The target was a PAS domain-containing protein from Oceanibaculum.

Target sequence: MPPFADPDLSHVVEPRLQRFADYWRDKRRDLPIPRRADIDPVDFPWLLPNVWLVHYEAACDRFRYRLAGEQIKEVHPGIVAGQYMDEFMSPAVFEAVNQHYRQIMGQTTASPLIMHMRGFIYQRHNIGLTAVGERLILPLLDGDDRPTIIFGATIYSYDHKVAATLDSDQTVTLTPIDYPPLQPVSATPAK

Its site combined a helical stretch and adjoining loops (R36 to D43, P45, L48, P49) with strand residues, including V51 and R66 to A68, followed by G69 and E70. The binder was a helical minibinder of 63 residues that presented mainly its fourth helix to this surface.

Starting binder: MKLEDLSNEDLIKIARVLRKIGSKEERIRKFAEISGASEEEVREYMKTEDYTVRVFRHFEREG

Predicted complex (target, then binder):
């Protein structure tokens, strides 16, 4: 029996995301969150086109995309692997994603979180495409065992006809991770 | 030779072998055996972005 409770992910519907969650859970061993060093792309080739990886860099308080699969880049053409989020995202998109990633890391919440989204993901107005699907975003521990790495996957549905109602069919679920207490939610700088 | 200097072909051959191995420590030993590098060098390389991105890109295209 692992020393940390399993997060409740019963709301994850897409089978490949269920496998993704199982993989993440299995790699925890006796930790609340798996180490990045225990995650190897040889283990999940069936998901690689749909995966992305982001690192938080505390020295500059910024997020850098380290890799993104071809399906992710096709839907989100602004993502540039190796660059900081603020260098390629519009201010509105950056503000939302930045907030989400800080919640997932537990920087602005009582614990690190798993974030799950279902429904509307993204709209490309120039070709009339609405990306609908399911997204699961998981934290990983860095080399200092801090939960600062964002490990995400999105499975897109091609039911684009749902696009007519852009904001009504999205569900976002935040699942707390059973994790040792983080530093207090005070005005301590992120560094 | 640095492990970064492995050709993509050679790295992918190794990665296919590692995929059949469930243990991280045995993967490190096998990688070291095939490449001629020490286990310490392999352990550090497998943590790098170079390893992850190169393996990721190739398996993504094949699978």
């Amino acid at each position: 029996m692992p020393p940390f409770a399993d997060p409740d992910l019963s709301h994850v519907v897409e089978p490949r995301l269920q496998r993704f969650a199982d993989y993440w859970r299995d790699k925890r061993r006796d930790l609340p969150i798996p180490r990045r060093a225990d995650i190897d792309p040889v283990d999940f080739p069936w998901l690689l086109p749909n995966v992305w990886l982001v690192h938080y860099e505390a020295a500059c308080d910024r997020f850098r995309y380290r890799l993104a699969g071809e399906q992710i880049k096709e839907v989100h053409p602004g993502i540039v692997a190796g660059q900081y989020m603020d260098e390629f995202m519009s201010p509105a998109v950056f503000e939302a994603v930045n907030q989400h990633y800080r919640q997932i890391m537990g920087q602005t919440t009582a614990s690190p979180l798993i974030m799950h989204m279902r429904g509307f993901i993204y709209q490309r107005h120039n070709i009339g495409l609405t990306a609908v699907g399911e997204r699961l975003i998981l934290p990983l521990l860095d080399g200092d065992d801090r939960p600062t790495i964002i490990f995400g996957a999105t499975i897109y549905s091609y039911d684009h006809k749902v696009a007519a109602t852009l904001d009504s069919d999205q569900t976002v679920t935040l699942t707390p991770i059973d994790y040792p207490p983080l530093q207090p939610v005070s005005a301590t700088p992120a560094k | 030779m640095k492990l970064e200097d492995l050709s993509n072909e050679d790295l992918i051959k190794i990665a296919r072998v590692l995929r059949k191995i469930g243990s991280k420590e045995e993967r490190i030993r096998k990688f070291a055996e095939i490449s001629g590098a020490s286990e310490e060098e392999v352990r550090e390389y497998m943590k790098t972005e170079d390893y992850t991105v190169r393996v990721f890109r190739h398996f993504e295209r094949e699978g």

All structures and changes in binding described here were computed, not measured in the lab. Each mutant was compared with its parent, the best design up to that point.

## Mutant 1: M46R and V53D

Following M46R and V53D, the binder was predicted to bind less tightly than the parent. Binder M46 had grazed target D40, and V53 had packed on target L67. The mutant could not be placed reliably. A carboxylate against leucine was a plausible cost, though the pair did not isolate it.

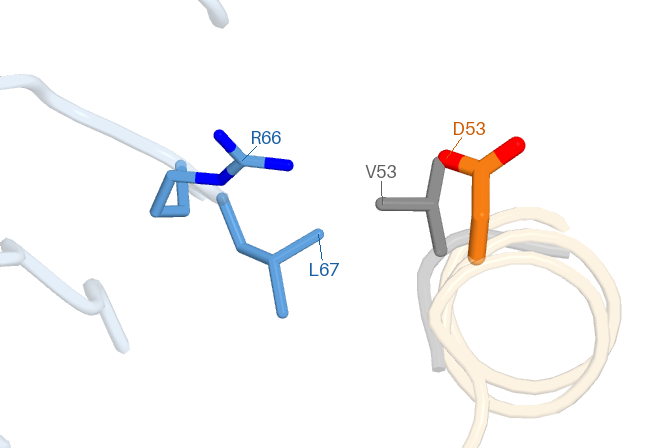
V53D near target R66 and L67, with the old side chain gray, the new one orange and target residues blue. These views use one predicted model apiece and draw its polar contacts as dashes; the text follows the consensus of the predictions, so the two can differ.

## Mutant 2: R27M

The R27M variant engaged the target less strongly than the parent in the prediction. Binder R27, on helix 2, had formed salt bridges with target D40 and D43. No dependable pose emerged, probably because neutral methionine could not pair with that acidic patch.

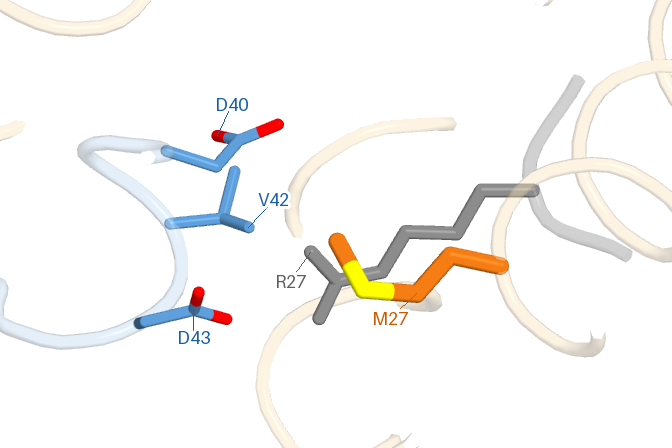
R27M with target D40, V42 and D43.

## Mutant 3: E49K

E49K appeared to impair predicted binding. Binder E49, on helix 4, had packed against target R66 and formed a salt bridge with it. The new pose was uncertain, but lysine would presumably have traded that attraction for repulsion.

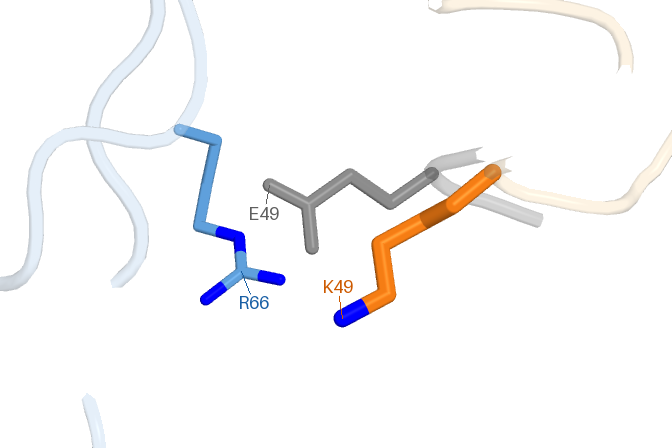
E49K beside target R66.

## Mutant 4: K47R and Y51D

With K47R and Y51D, the binder was expected to bind far less tightly. Binder K47 had only brushed target A37, whereas Y51 had packed on target D40 and hydrogen-bonded to it. The complex was poorly defined. Replacing the ring with an acid beside another acid seemed the likelier cause, although K47R came with it.

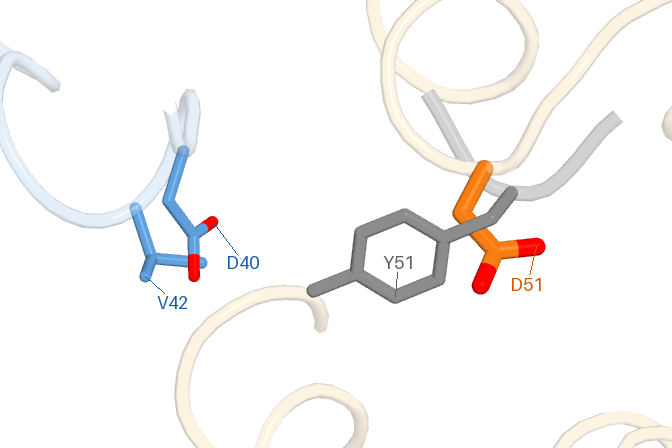
Y51D with target D40 and V42.

## Mutant 5: Y51R

The Y51R variant was modelled as engaging the target far less strongly, and it found no convincing pose. Arginine might in principle have paired with target D40. This single mutation suggested that the shape and hydrogen bond of tyrosine suited the spot better than a complementary charge.

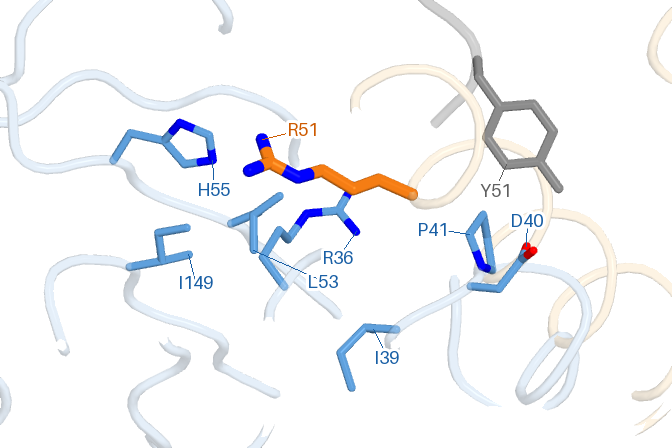
Y51R laid onto the parent's pose, near target R36, D40 and P41.

## Mutant 6: A15L and F56Y

A15L with F56Y appeared to impair computed binding severely. Binder A15 had lightly touched target V42, while F56 had nestled among target L48, V51, L67, A68 and G69. No trustworthy arrangement was found. A hydroxyl may have been unwelcome in that nonpolar pocket, or the larger leucine may have crowded V42.

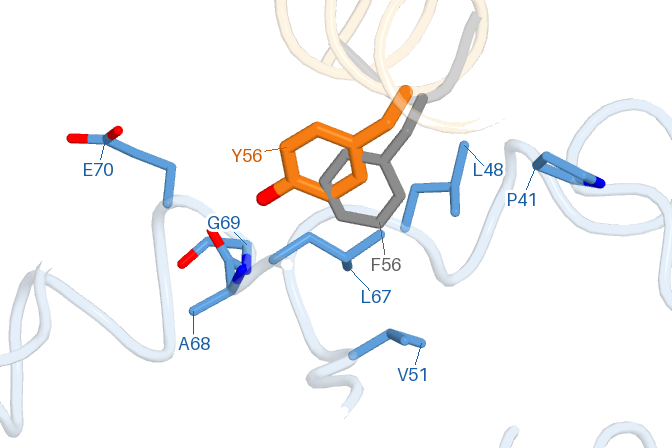
F56Y among target L48, V51, L67, A68 and G69.

## Mutant 7: R27A and E60N

Following R27A and E60N, predicted binding was far weaker, and the pose was unresolved. Alanine could not make binder R27's salt bridges. Binder E60 had lain along target L48, P49, G69 and E70, hydrogen-bonding to the E70 backbone despite the nearby like charge. Asparagine may have been too short to do so, but either mutation could have contributed.

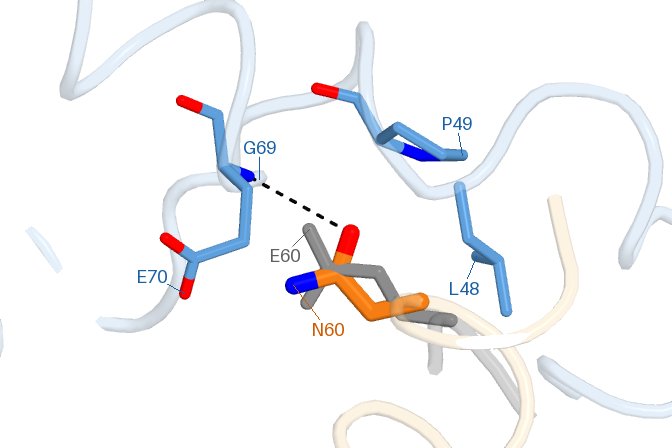
E60N with target L48, P49, G69 and E70.

## Mutant 8: K24V and M46R

The K24V and M46R variant engaged the target about as strongly as the parent in the prediction. Binder K24's salt bridge to target D38 disappeared, leaving V24 just touching target K27, while binder R46 gained a salt bridge to target D40. The changes may have cancelled. That M46R was tolerated here pointed toward V53D in the first mutant. The starting design remained the parent.

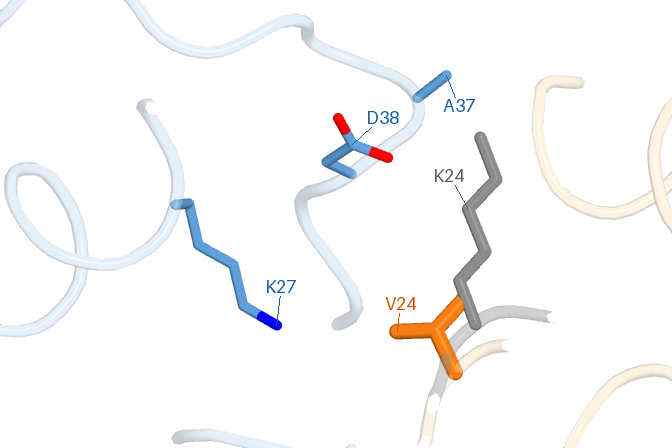
K24V near target K27, A37 and D38.

## Mutant 9: T52L

T52L appeared to improve predicted binding. Binder T52 had hydrogen-bonded to target R36 and packed on P41. Leucine gave up that bond but packed on target R36, P41 and L67, and the backbone of binder K47 now hydrogen-bonded to R36. Fuller nonpolar packing probably drove the gain, with R36 still finding a polar partner. This mutant became the parent.

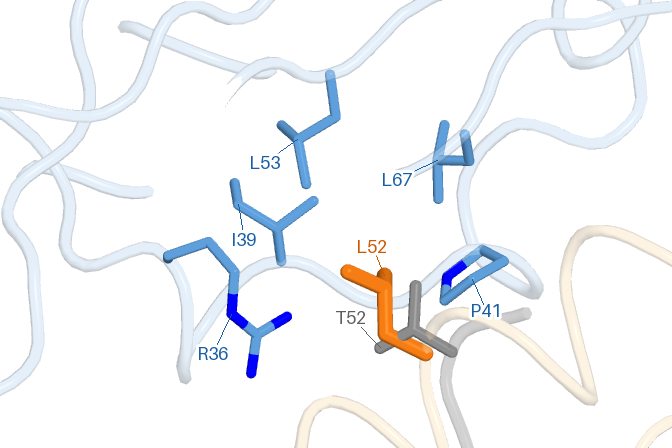
T52L with target R36, P41 and L67.

## Mutant 10: F59L and R61K

After F59L and R61K, the binder was expected to bind more tightly. In the parent, binder F59 rested on target P45; L59 rested on V42 instead. Binder position 61 made no lasting contact either way. Binder R19 lost its packing on P45, and R27 its salt bridge to target D40. Leucine may have seated better, but the contacts did not clearly explain the gain. Both mutations were carried forward.

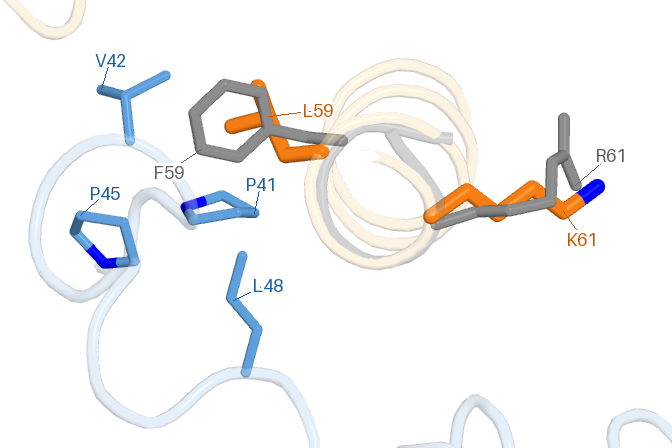
F59L and R61K, with target P41, V42, P45 and L48.

## Mutant 11: R19V and G63F

The R19V and G63F variant engaged the target more strongly in the model. Binder V19, on helix 1, packed on target V42 as arginine had, while terminal position 63 stayed without a steady contact. Binder L59 now also reached target L48, and K24 lost its salt bridge to target D38. A more nonpolar surface around V42 may have helped, though neither mutation was tested alone. The pair was kept in the new parent.

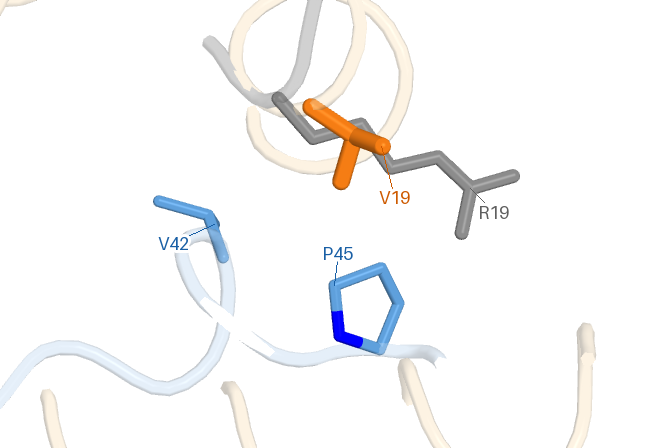
R19V with target V42 and P45.

## Mutant 12: K24R and F56L

K24R with F56L appeared to weaken predicted binding greatly. Binder K24 had only skimmed target D38, and R24 held no steady contact. L56 kept target L48 and L67 but lost the ring's contacts with P41, V51, A68 and G69. Binder R27 regained its salt bridge to target D40 and Y51 picked up P41, apparently too little to offset an underfilled pocket.

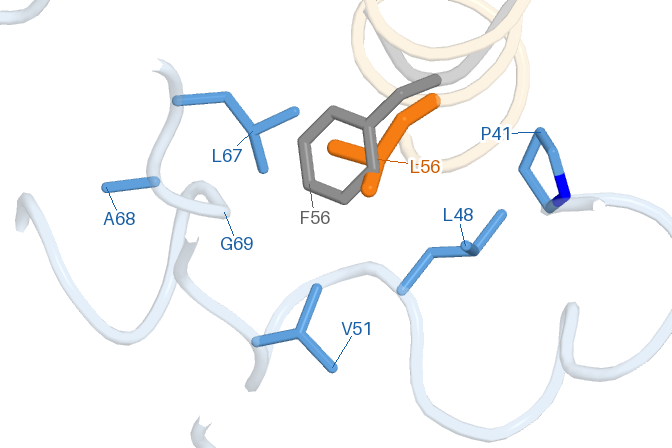
F56L among target P41, L48, V51, L67, A68 and G69.

## Mutant 13: Y51P and E60W

Following Y51P and E60W, the binder was predicted to bind far less tightly and could not be positioned with confidence. Proline could not hydrogen-bond to target D40 and might have distorted helix 4. Tryptophan was a bulky substitute for the glutamate that reached the target E70 backbone. Either might have been responsible.

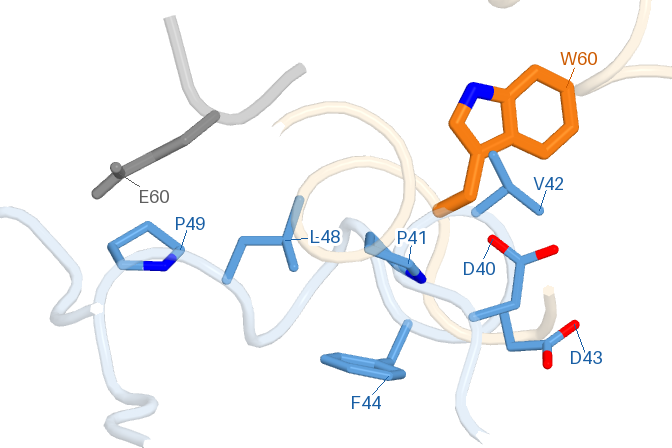
E60W laid onto the parent's pose, near target P41, L48 and P49.

## Mutant 14: L52N and E60D

The L52N and E60D variant was computed to engage the target far less strongly, with no settled pose. Asparagine put a polar amide where binder L52 had packed on target R36, P41 and L67. Aspartate kept binder E60's charge but shortened its reach toward the target E70 backbone. Both were plausible costs.

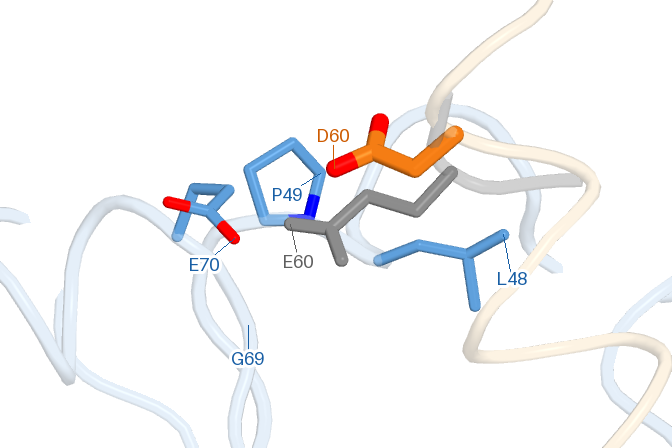
E60D laid onto the parent's pose, with target L48, P49, G69 and E70.

## Mutant 15: Y51F and V53L

Y51F with V53L appeared to impair modelled binding sharply. Lacking the hydroxyl, binder F51 left target D40 and packed on P41, which binder F56 no longer touched. Binder L53 packed on target R66 and L67, which valine had only grazed in the parent, and binder R27 hydrogen-bonded to the target V42 backbone. Losing the tyrosine's hydrogen bond fitted the other results at position 51, although V53L could have shared the blame.

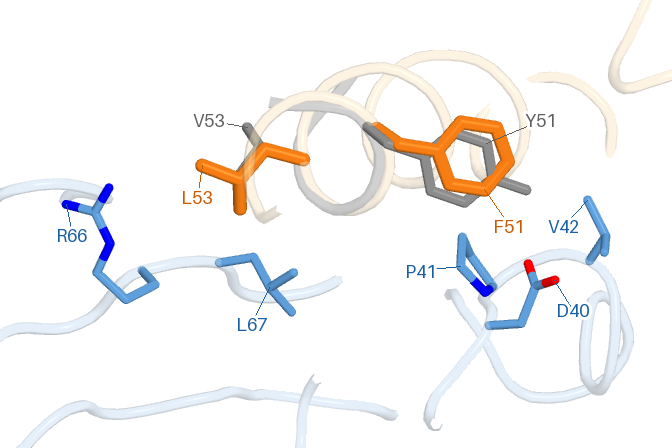
Y51F and V53L with target D40, P41, V42, R66 and L67.

## Mutant 16: E49I and R57K

With E49I and R57K, the binder was expected to bind less tightly. In this parent, binder E49 formed salt bridges with target R36 and R66. Isoleucine merely packed on them and on target H55, while binder position 57 had no stable contact before or after. As with E49K, losing the acid was the likely cause.

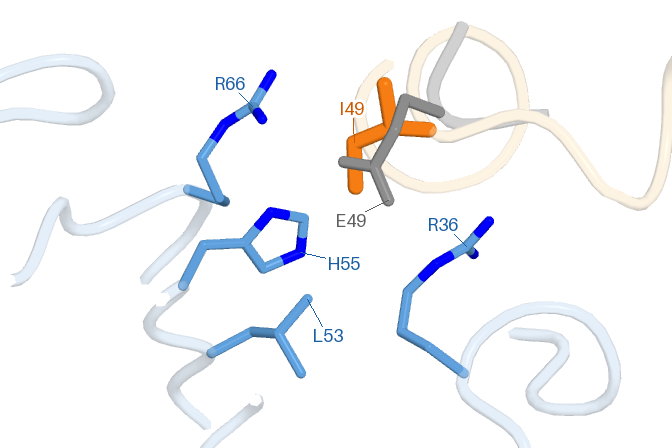
E49I with target R36, L53, H55 and R66.

## The final design

The best design was mutant 11, which carried R19V, T52L, F59L, R61K and G63F. It had a confidently modelled interface and was predicted to bind far better than the starting binder.

Final binder: MKLEDLSNEDLIKIARVLVKIGSKEERIRKFAEISGASEEEVREYMKTEDYLVRVFRHLEKEF

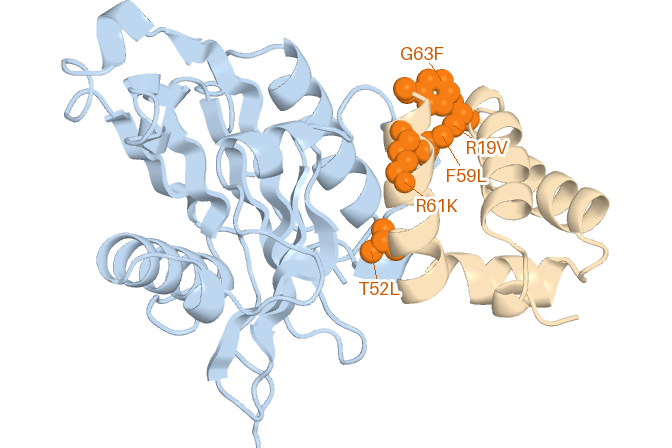
The final complex, with the target pale blue, the binder pale orange and side chains differing from the start as orange spheres.

The predictions favored a nonpolar core on the binder's fourth helix: phenylalanine at 56 filling the pocket around target L48, V51 and L67, leucine at 52 against target P41 and L67, and V55 on P41. Binder L18, V19 and L59 covered target V42, although the mutations at 19 and 59 helped only as parts of pairs.

Around that core, they favored tyrosine at binder position 51 for target D40, arginine at 27 near target D43, and glutamate at 49 for target R36 and R66. Glutamate at 60, reaching the target E70 backbone, also seemed worth keeping, though it was never changed alone. The clearest things to avoid were replacing Y51, neutralizing R27 and reversing the charge at 49. Paired mutations also argued against a smaller or hydroxylated side chain at 56, an amide at 52 and an acid at 53.